Design review of a nanobody against Lipacirellula limnantheis thioredoxin

A loop tryptophan was the most distinctive residue of the site on this thioredoxin from Lipacirellula limnantheis. The rest of the site mixed charged and nonpolar side chains from loops and helices.

Target sequence: MSPEVTAASFPNLVEGGEPLAIHFWAEWDRVDRDMDKNIQLIAPRLKGWVSFYAADVDRPENIDWCKSLNVVSIPCLIVFVNGLRTRHIIGLGDEKELTQKILHGLCSAPTMQRPWWKFW

Starting nanobody: QVQLVESGGGLVQAGGSLRLSCAASGSISGIYRMGWYRQAPGKQRELVAVILTTGLIYYADSVEGRSTISSDNAKNTVYLQLSSLKPEDTAVYYCNARKISPRDPVLYDEYWGQGTQVTVSS

Co-folded model of the target and the binder:
């Protein structure tokens, strides 16, 4: 399983500047195990381009965060570049499909915008 | 502090349908997850369906395609519609709620209803 991220730790990861791919999962969803297997195959090949994390949607502290991201279906993977969501990948695909969708998210980044977290 | 009252159980013929209801009352602010569990005689309690305030819904494999969980937020009530019922669906069905702990947001309090019997005759 990828390293954990929570609503509380997410802003610090964004400040790190590296693109993020966050796997939203729950223990009771067995399909998330297959998503995790695909991520473990992909992550070494994308080292230096994106950092992979996992977020448990069933943790109470993550509820409002998941709601703000519109996480209504799992497994899902959300790609963030400079704190902005560039791709929301829903459902299990094969390793090749997942890689292409992540790369699309990395290449589609808009102009960086950070006014709100700059002032707090 | 949270009370859960189930209703809608009973005896039904195989192939039939039932709608279970769970009304929540008391200190319900902070409930983020409601769901249904069931326990058949001699078996462990198993998760049937979950609805989160995020809108995320889960169904166990044994009831997927034959069940629908929904909520009426105005009434603080969650429903489980069961259709195409089988004798193996015979169990006590329990409503469950999880509420964020007011002192520590990584913790939750868990509440259970008294259960409602569902019996499916062949």
């Amino acid at each position: 399983m990828s390293p954990e991220v929570t609503a509380a730790s997410f802003p610090n990861l964004v400040e790190g500047g590296e693109p993020l791919a966050i796997h939203f999962w729950a223990e009771w969803d067995r399909v998330d195990r297959d998503m995790d297997k695909n991520i473990q195959l992909i992550a070494p090949r994308l080292k230096g381009w994106v950092s992979f994390y996992a977020a448990d949607v069933d943790r109470p502290e993550n509820i409002d965060w998941c709601k703000s991201l519109n996480v209504v279906s799992i497994p899902c993977l959300i790609v963030f570049v400079n704190g902005l969501r560039t791709r929301h990948i829903i459902g299990l695909g094969d390793e090749k499909e997942l890689t292409q969708k992540i790369l699309h998210g990395l290449c589609s980044a808009p102009t960086m915008q950070r006014p709100w977290w700059k002032f707090w | 502090q949270v009370q859960l009252v189930e209703s809608g159980g009973g005896l039904v013929q195989a192939g039939g349908s039932l709608r279970l209801s769970c009304a929540a009352s008391g200190s319900i602010s902070g409930i983020y997850r409601m769901g249904w569990y069931r326990q058949a005689p001699g078996k462990q309690r198993e998760l049937v369906a979950v609805i989160l305030t995020t809108g995320l819904i889960y169904y166990a494999d044994s009831v997927e395609g034959r069940s629908t969980i929904s909520s009426d937020n105005a009434k603080n009530t969650v429903y489980l519609q069961l259709s195409s019922l089988k004798p193996e669906d015979t169990a006590v069905y329990y409503c469950n709620a999880r509420k964020i702990s007011p002192r520590d947001p990584v913790l939750y309090d868990e509440y259970w209803g008294q259960g409602t019997q569902v019996t499916v005759s062949s």

Every structure, gain, loss and tie described here was computed rather than measured. Residues are numbered sequentially along each chain, not by an antibody scheme.

At the start, the binder's Leu47 and Tyr58 lay against target Trp28, while its Arg33 and Arg98 formed salt bridges with target Asp58. Other residues from all three binder CDRs covered the target's helical stretch from Pro60 to Lys67.

Round 1. Changing binder glycine 55 to serine in CDR2 reduced predicted binding relative to the starting design, the first reference. Glycine had only grazed target Val72, and the variant could not be placed reliably. The contacts did not explain the loss, though the loop may have needed glycine's backbone freedom.

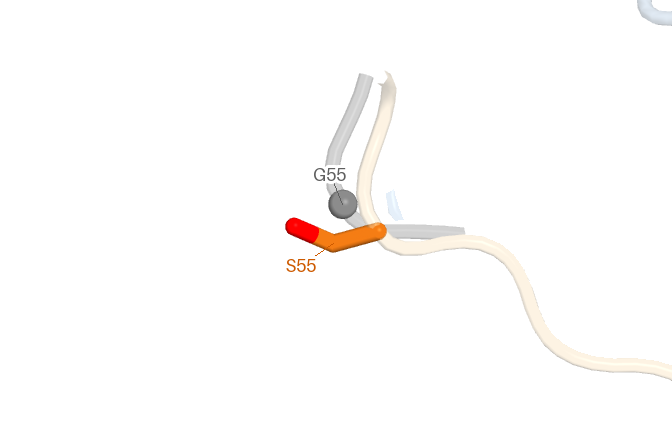
Binder glycine 55 to serine, with the old residue gray and the new orange; target residues, blue when drawn, are too distant to appear. Only one of the repeated predictions is pictured each time, with dashes for its possible hydrogen bonds; the discussion ignores those that don't recur across predictions.

Round 2. Upon changing binder tyrosine 32 to phenylalanine and proline 105 to threonine, the complex was predicted to form less readily. The CDR1 tyrosine had rested on target Pro60 and Ile63, and the CDR3 proline had shared a backbone hydrogen bond with target Glu61. No dependable pose emerged. The missing hydroxyl, a loosened loop or both could have been responsible.

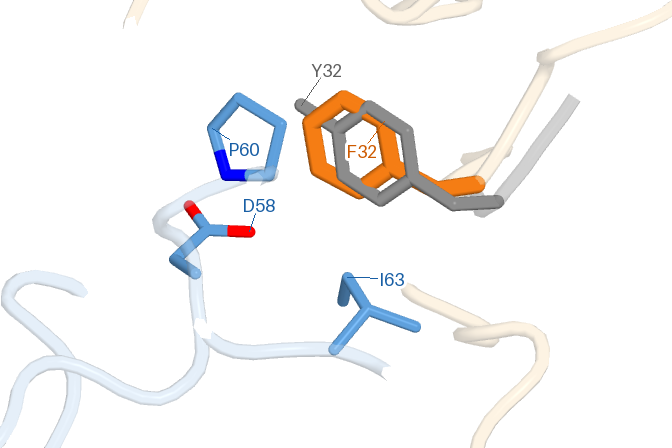
Binder tyrosine 32 to phenylalanine, beside target Asp58, Pro60 and Ile63.

Round 3. When binder threonine 54 was changed to glutamine, modelled binding weakened. This CDR2 threonine had sat against target Ile63, Cys66 and Lys67. The variant's position was uncertain, but a longer side chain plausibly lacked room so close to the helix.

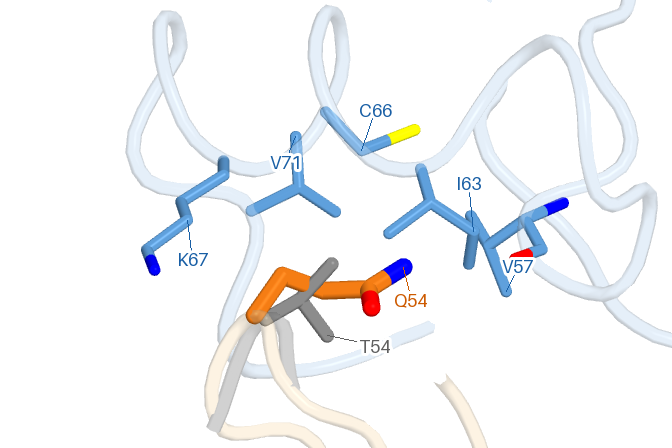
Binder threonine 54 to glutamine, overlaid on the earlier pose near target Ile63, Cys66 and Lys67.

Round 4. After the change of tyrosine 58 to serine in CDR2, the binder was expected to hold the target more loosely than the reference did. The tyrosine ring had leaned on target Trp28, and the variant had no convincing placement. Serine was probably too small to replace that aromatic surface.

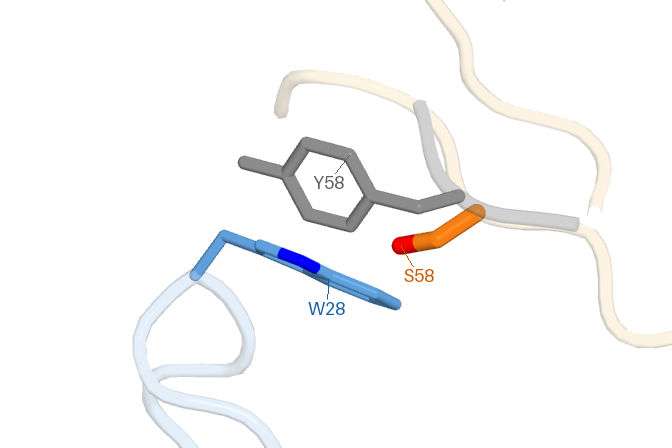
Binder tyrosine 58 to serine, next to target Trp28.

Round 5. With binder tyrosine 32 changed to glutamate, predicted binding fell. A flexible acid replaced the ring that had covered target Pro60 and Ile63, and no reliable complex resulted. A charge would suit that nonpolar patch poorly, and nearby target Asp58 may have repelled it.

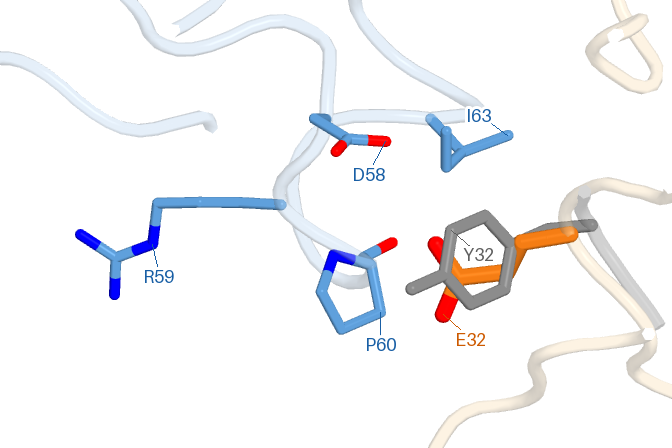
Binder tyrosine 32 to glutamate, overlaid on the earlier pose near target Asp58, Arg59, Pro60 and Ile63.

Round 6. Changing binder threonine 54 to serine improved predicted binding, and the variant became the reference. Serine kept contact with target Ile63 and Lys67, though not Cys66 in this model, and binder Leu52 newly reached target Ile63. Removing a methyl group may have let CDR2 settle closer to the helix, consistent with the loss seen for the larger glutamine.

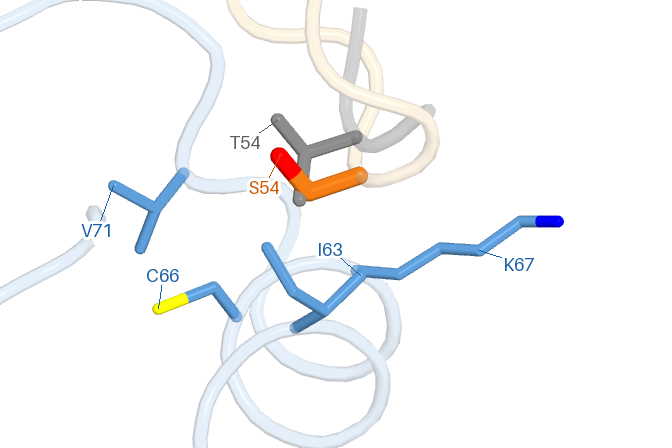
Binder threonine 54 to serine, among target Ile63, Cys66, Lys67 and Val71.

Round 7. Upon changing binder isoleucine 100 to arginine and valine 106 to alanine, the complex was predicted to form more readily, and both CDR3 changes were kept. Position 100 traded nonpolar contact with target Pro60 for a salt bridge to target Asp64. Valine had pressed on target Glu61, whereas alanine only skimmed Arg59, Pro60 and Glu61. The new charge pair was a plausible cause, but neither change was tested alone.

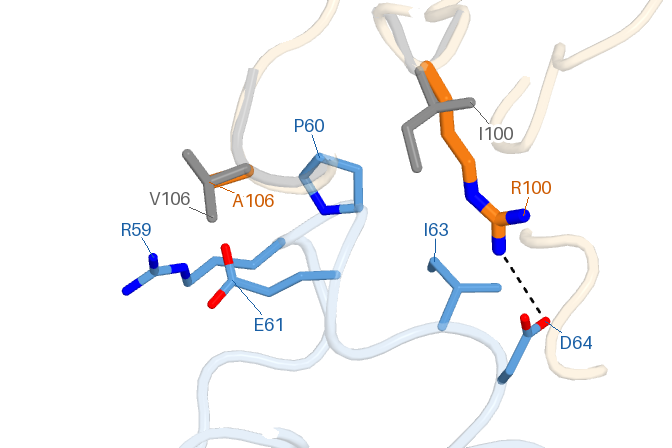
Binder isoleucine 100 to arginine and valine 106 to alanine, with target Pro60, Glu61 and Asp64.

Round 8. When binder arginine 33 was changed to tryptophan in CDR1, modelled binding weakened sharply. Arginine had both lain against target Asp58 and paired with its charge. The variant yielded no trustworthy pose, perhaps because a bulky, neutral ring could not replace the salt bridge.

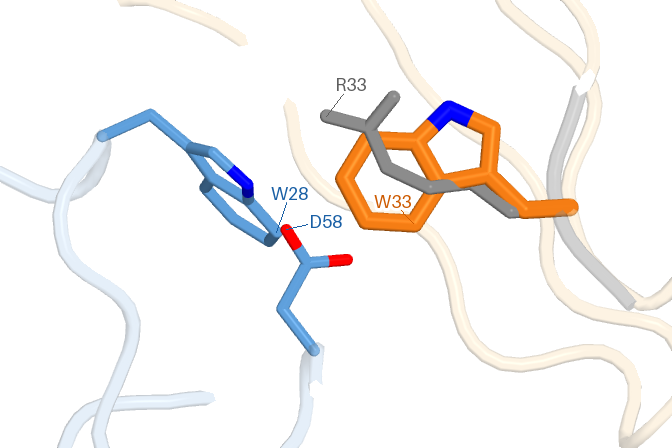
Binder arginine 33 to tryptophan, overlaid on the earlier pose near target Trp28 and Asp58.

Round 9. After the change of serine 54 to glutamate, the binder was expected to hold on far more loosely. In the current reference, serine touched target Ile63, Cys66 and Lys67. The variant adopted a different pose, with glutamate merely brushing target Lys47 and Trp49. Any attraction to target Lys67 apparently failed to offset the difficulty of fitting a long, charged side chain.

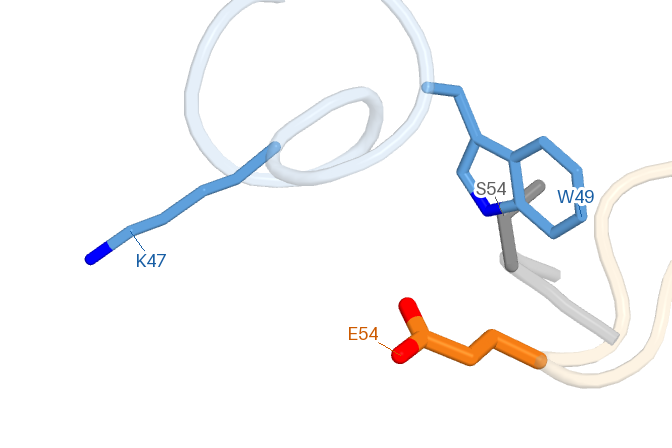
Binder serine 54 to glutamate, with the earlier binder overlaid on the new pose near target Lys47 and Trp49.

Round 10. With binder tyrosine 58 changed to tryptophan, predicted binding rose greatly, giving a new reference. Tyrosine had by then contacted target Trp28 and Asp29 and hydrogen bonded to the Trp28 backbone. Tryptophan touched both residues but hydrogen bonded to Asp29 instead. A salt bridge between binder Asp61 and target Arg30, present at the start, also returned. The broader ring probably fitted this loop better, in keeping with serine's poor showing.

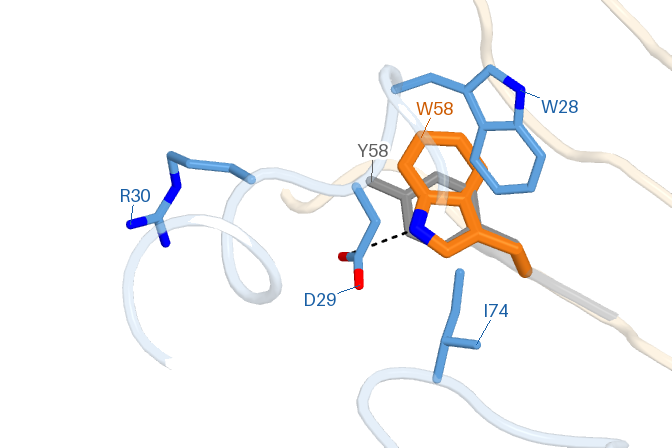
Binder tyrosine 58 to tryptophan, with target Trp28, Asp29, Arg30 and Ile74.

Round 11. Changing binder serine 54 back to threonine reduced predicted binding. Threonine retained target Cys66 and Lys67 but lost Ile63. Binder Leu52 also parted from target Ile63, and binder Leu56 from target Val57. This mirrored round 6, suggesting that the extra methyl held the neighbouring leucines off the surface.

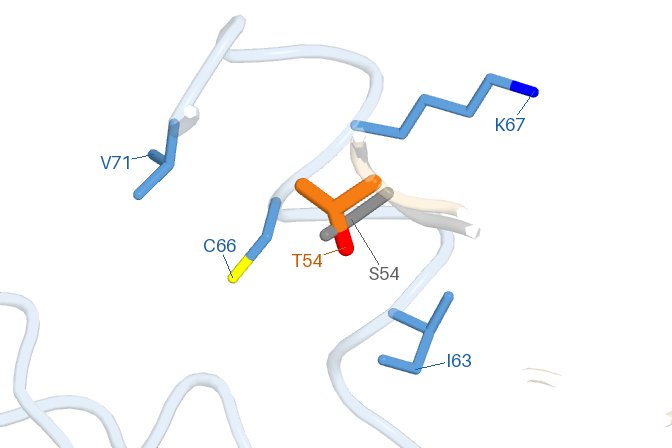
Binder serine 54 to threonine, among target Ile63, Cys66, Lys67 and Val71.

Round 12. Upon changing binder arginine 33 to valine and glycine 55 to valine, the complex was predicted to form far less readily. Arginine had paired with target Asp58, while glycine had scarcely met target Val72. The variant could not be positioned with confidence. Both positions had already been sensitive to other substitutions, so either change could have contributed.

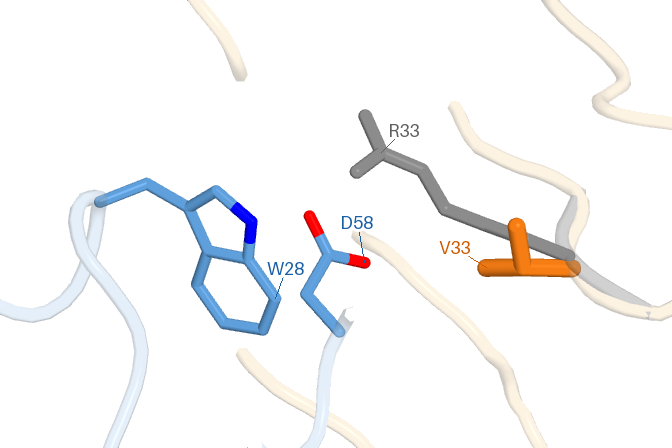
Binder arginine 33 to valine, overlaid on the earlier pose near target Trp28 and Asp58.

Round 13. When binder arginine 33 was changed to tyrosine, modelled binding weakened greatly. Tyrosine could offer target Asp58 a hydroxyl but none of arginine's positive charge, and no dependable pose was found. As in round 8, the missing salt bridge was the likely reason.

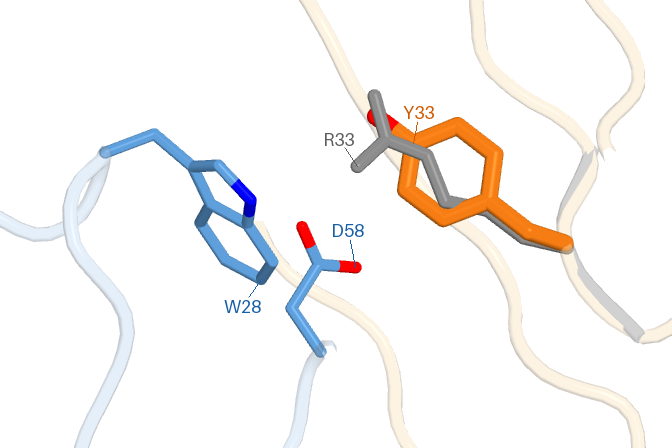
Binder arginine 33 to tyrosine, overlaid on the earlier pose near target Trp28 and Asp58.

Round 14. After the change of valine 50 to isoleucine in CDR2, the binder was expected to hold on about as tightly as the reference. Both side chains rested on target Trp28, although with isoleucine binder Arg33 lost its close packing against target Asp58. The added carbon brought no evident net benefit, and valine stayed.

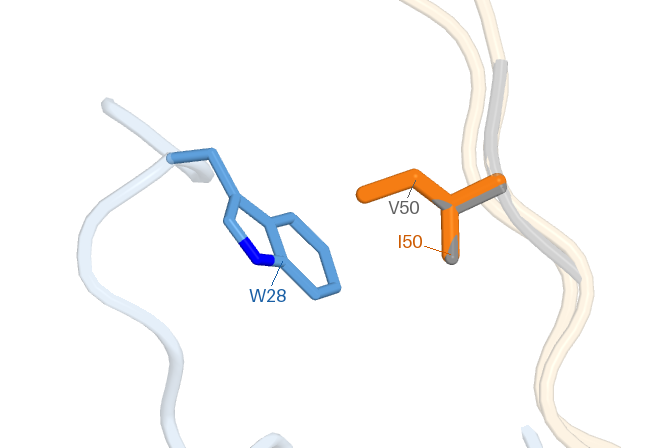
Binder valine 50 to isoleucine, next to target Trp28.

Round 15. With binder leucine 107 changed to alanine in CDR3, predicted binding stayed level. Either residue made only glancing contact with target Pro60, so there was probably little to lose by shortening it. The reference kept leucine.

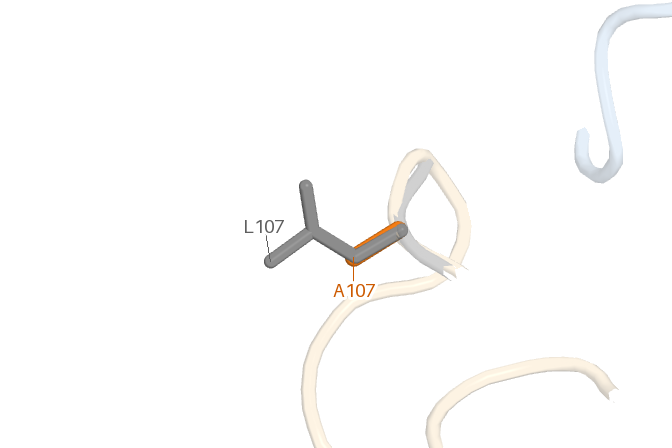
Binder leucine 107 to alanine, with no target residue near enough to draw.

Round 16. Changing binder arginine 33 to methionine and tryptophan 58 to phenylalanine greatly reduced predicted binding. Methionine lacked the charge that had engaged target Asp58. Phenylalanine offered target Trp28 a smaller ring and had no side-chain donor for the hydrogen bond to target Asp29. No reliable pose emerged, and the two effects could not be separated.

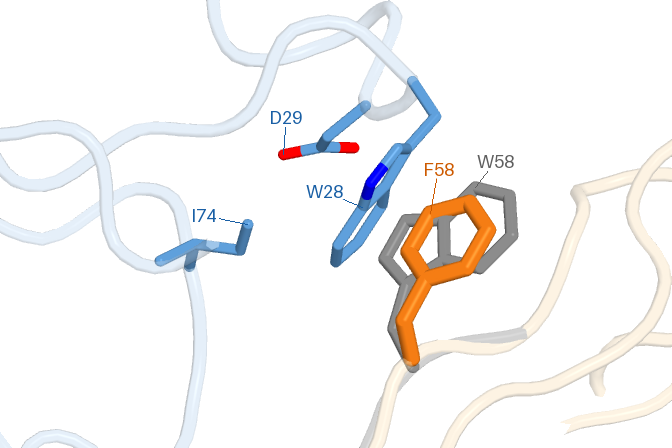
Binder tryptophan 58 to phenylalanine, overlaid on the earlier pose near target Trp28, Asp29 and Ile74.

Round 17. Upon changing binder serine 54 to proline and alanine 106 to aspartate, the complex was predicted to form far less readily. Serine had fitted against target Ile63, Cys66 and Lys67, and alanine had grazed target Pro60 and Glu61. The variant's placement was unresolved. Proline may have distorted CDR2, or aspartate may have been repelled by Glu61, but neither was tested separately.

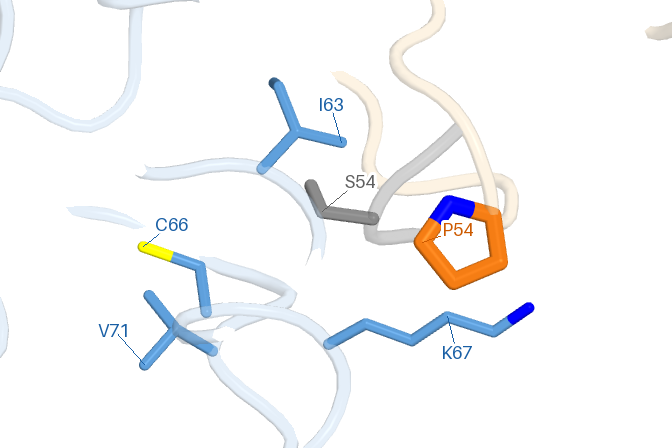
Binder serine 54 to proline, overlaid on the earlier pose near target Ile63, Cys66 and Lys67.

The best design was the reference from round 10, which had a confidently modelled interface and was predicted to bind far better than the start. It carried threonine 54 to serine, tyrosine 58 to tryptophan, isoleucine 100 to arginine and valine 106 to alanine.

Final nanobody: QVQLVESGGGLVQAGGSLRLSCAASGSISGIYRMGWYRQAPGKQRELVAVILTSGLIWYADSVEGRSTISSDNAKNTVYLQLSSLKPEDTAVYYCNARKRSPRDPALYDEYWGQGTQVTVSS

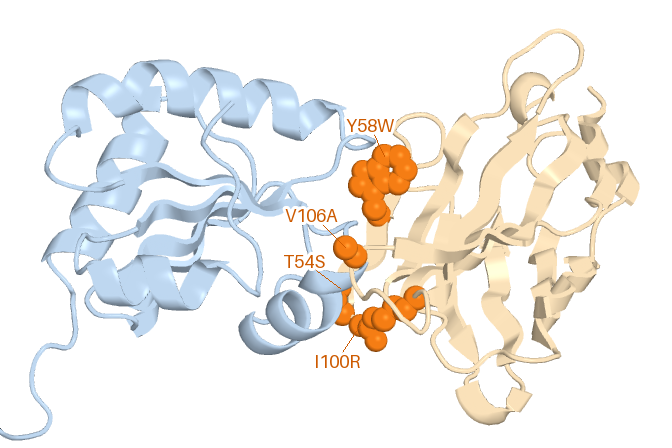
The whole final complex, with the target pale blue, the binder pale orange and side chains differing from the start as orange spheres.

The predictions favored a large aromatic with a hydrogen bond donor at binder position 58, where tryptophan met target Trp28 and Asp29. Binder Leu47 and Val50 added nonpolar cover for Trp28, and binder Asp61 paired with target Arg30. Opposite the target's acids, the favored design placed arginines: binder Arg33 and Arg98 at target Asp58, and binder Arg100 at target Asp64, the last tested only together with alanine 106.

Along the target helix, the models preferred a small serine at binder position 54, flanked by Leu52 and Leu56 on nonpolar surface. Binder Tyr32 and Tyr108 supplied rings over target Pro60, and the backbone of binder Pro105 bonded to target Glu61. Isoleucine at binder position 50 and alanine at 107 were tolerated. The predictions argued against replacing the binder's Arg33, enlarging position 54, removing the ring at 58, putting an acid at 32 or giving Gly55 a side chain.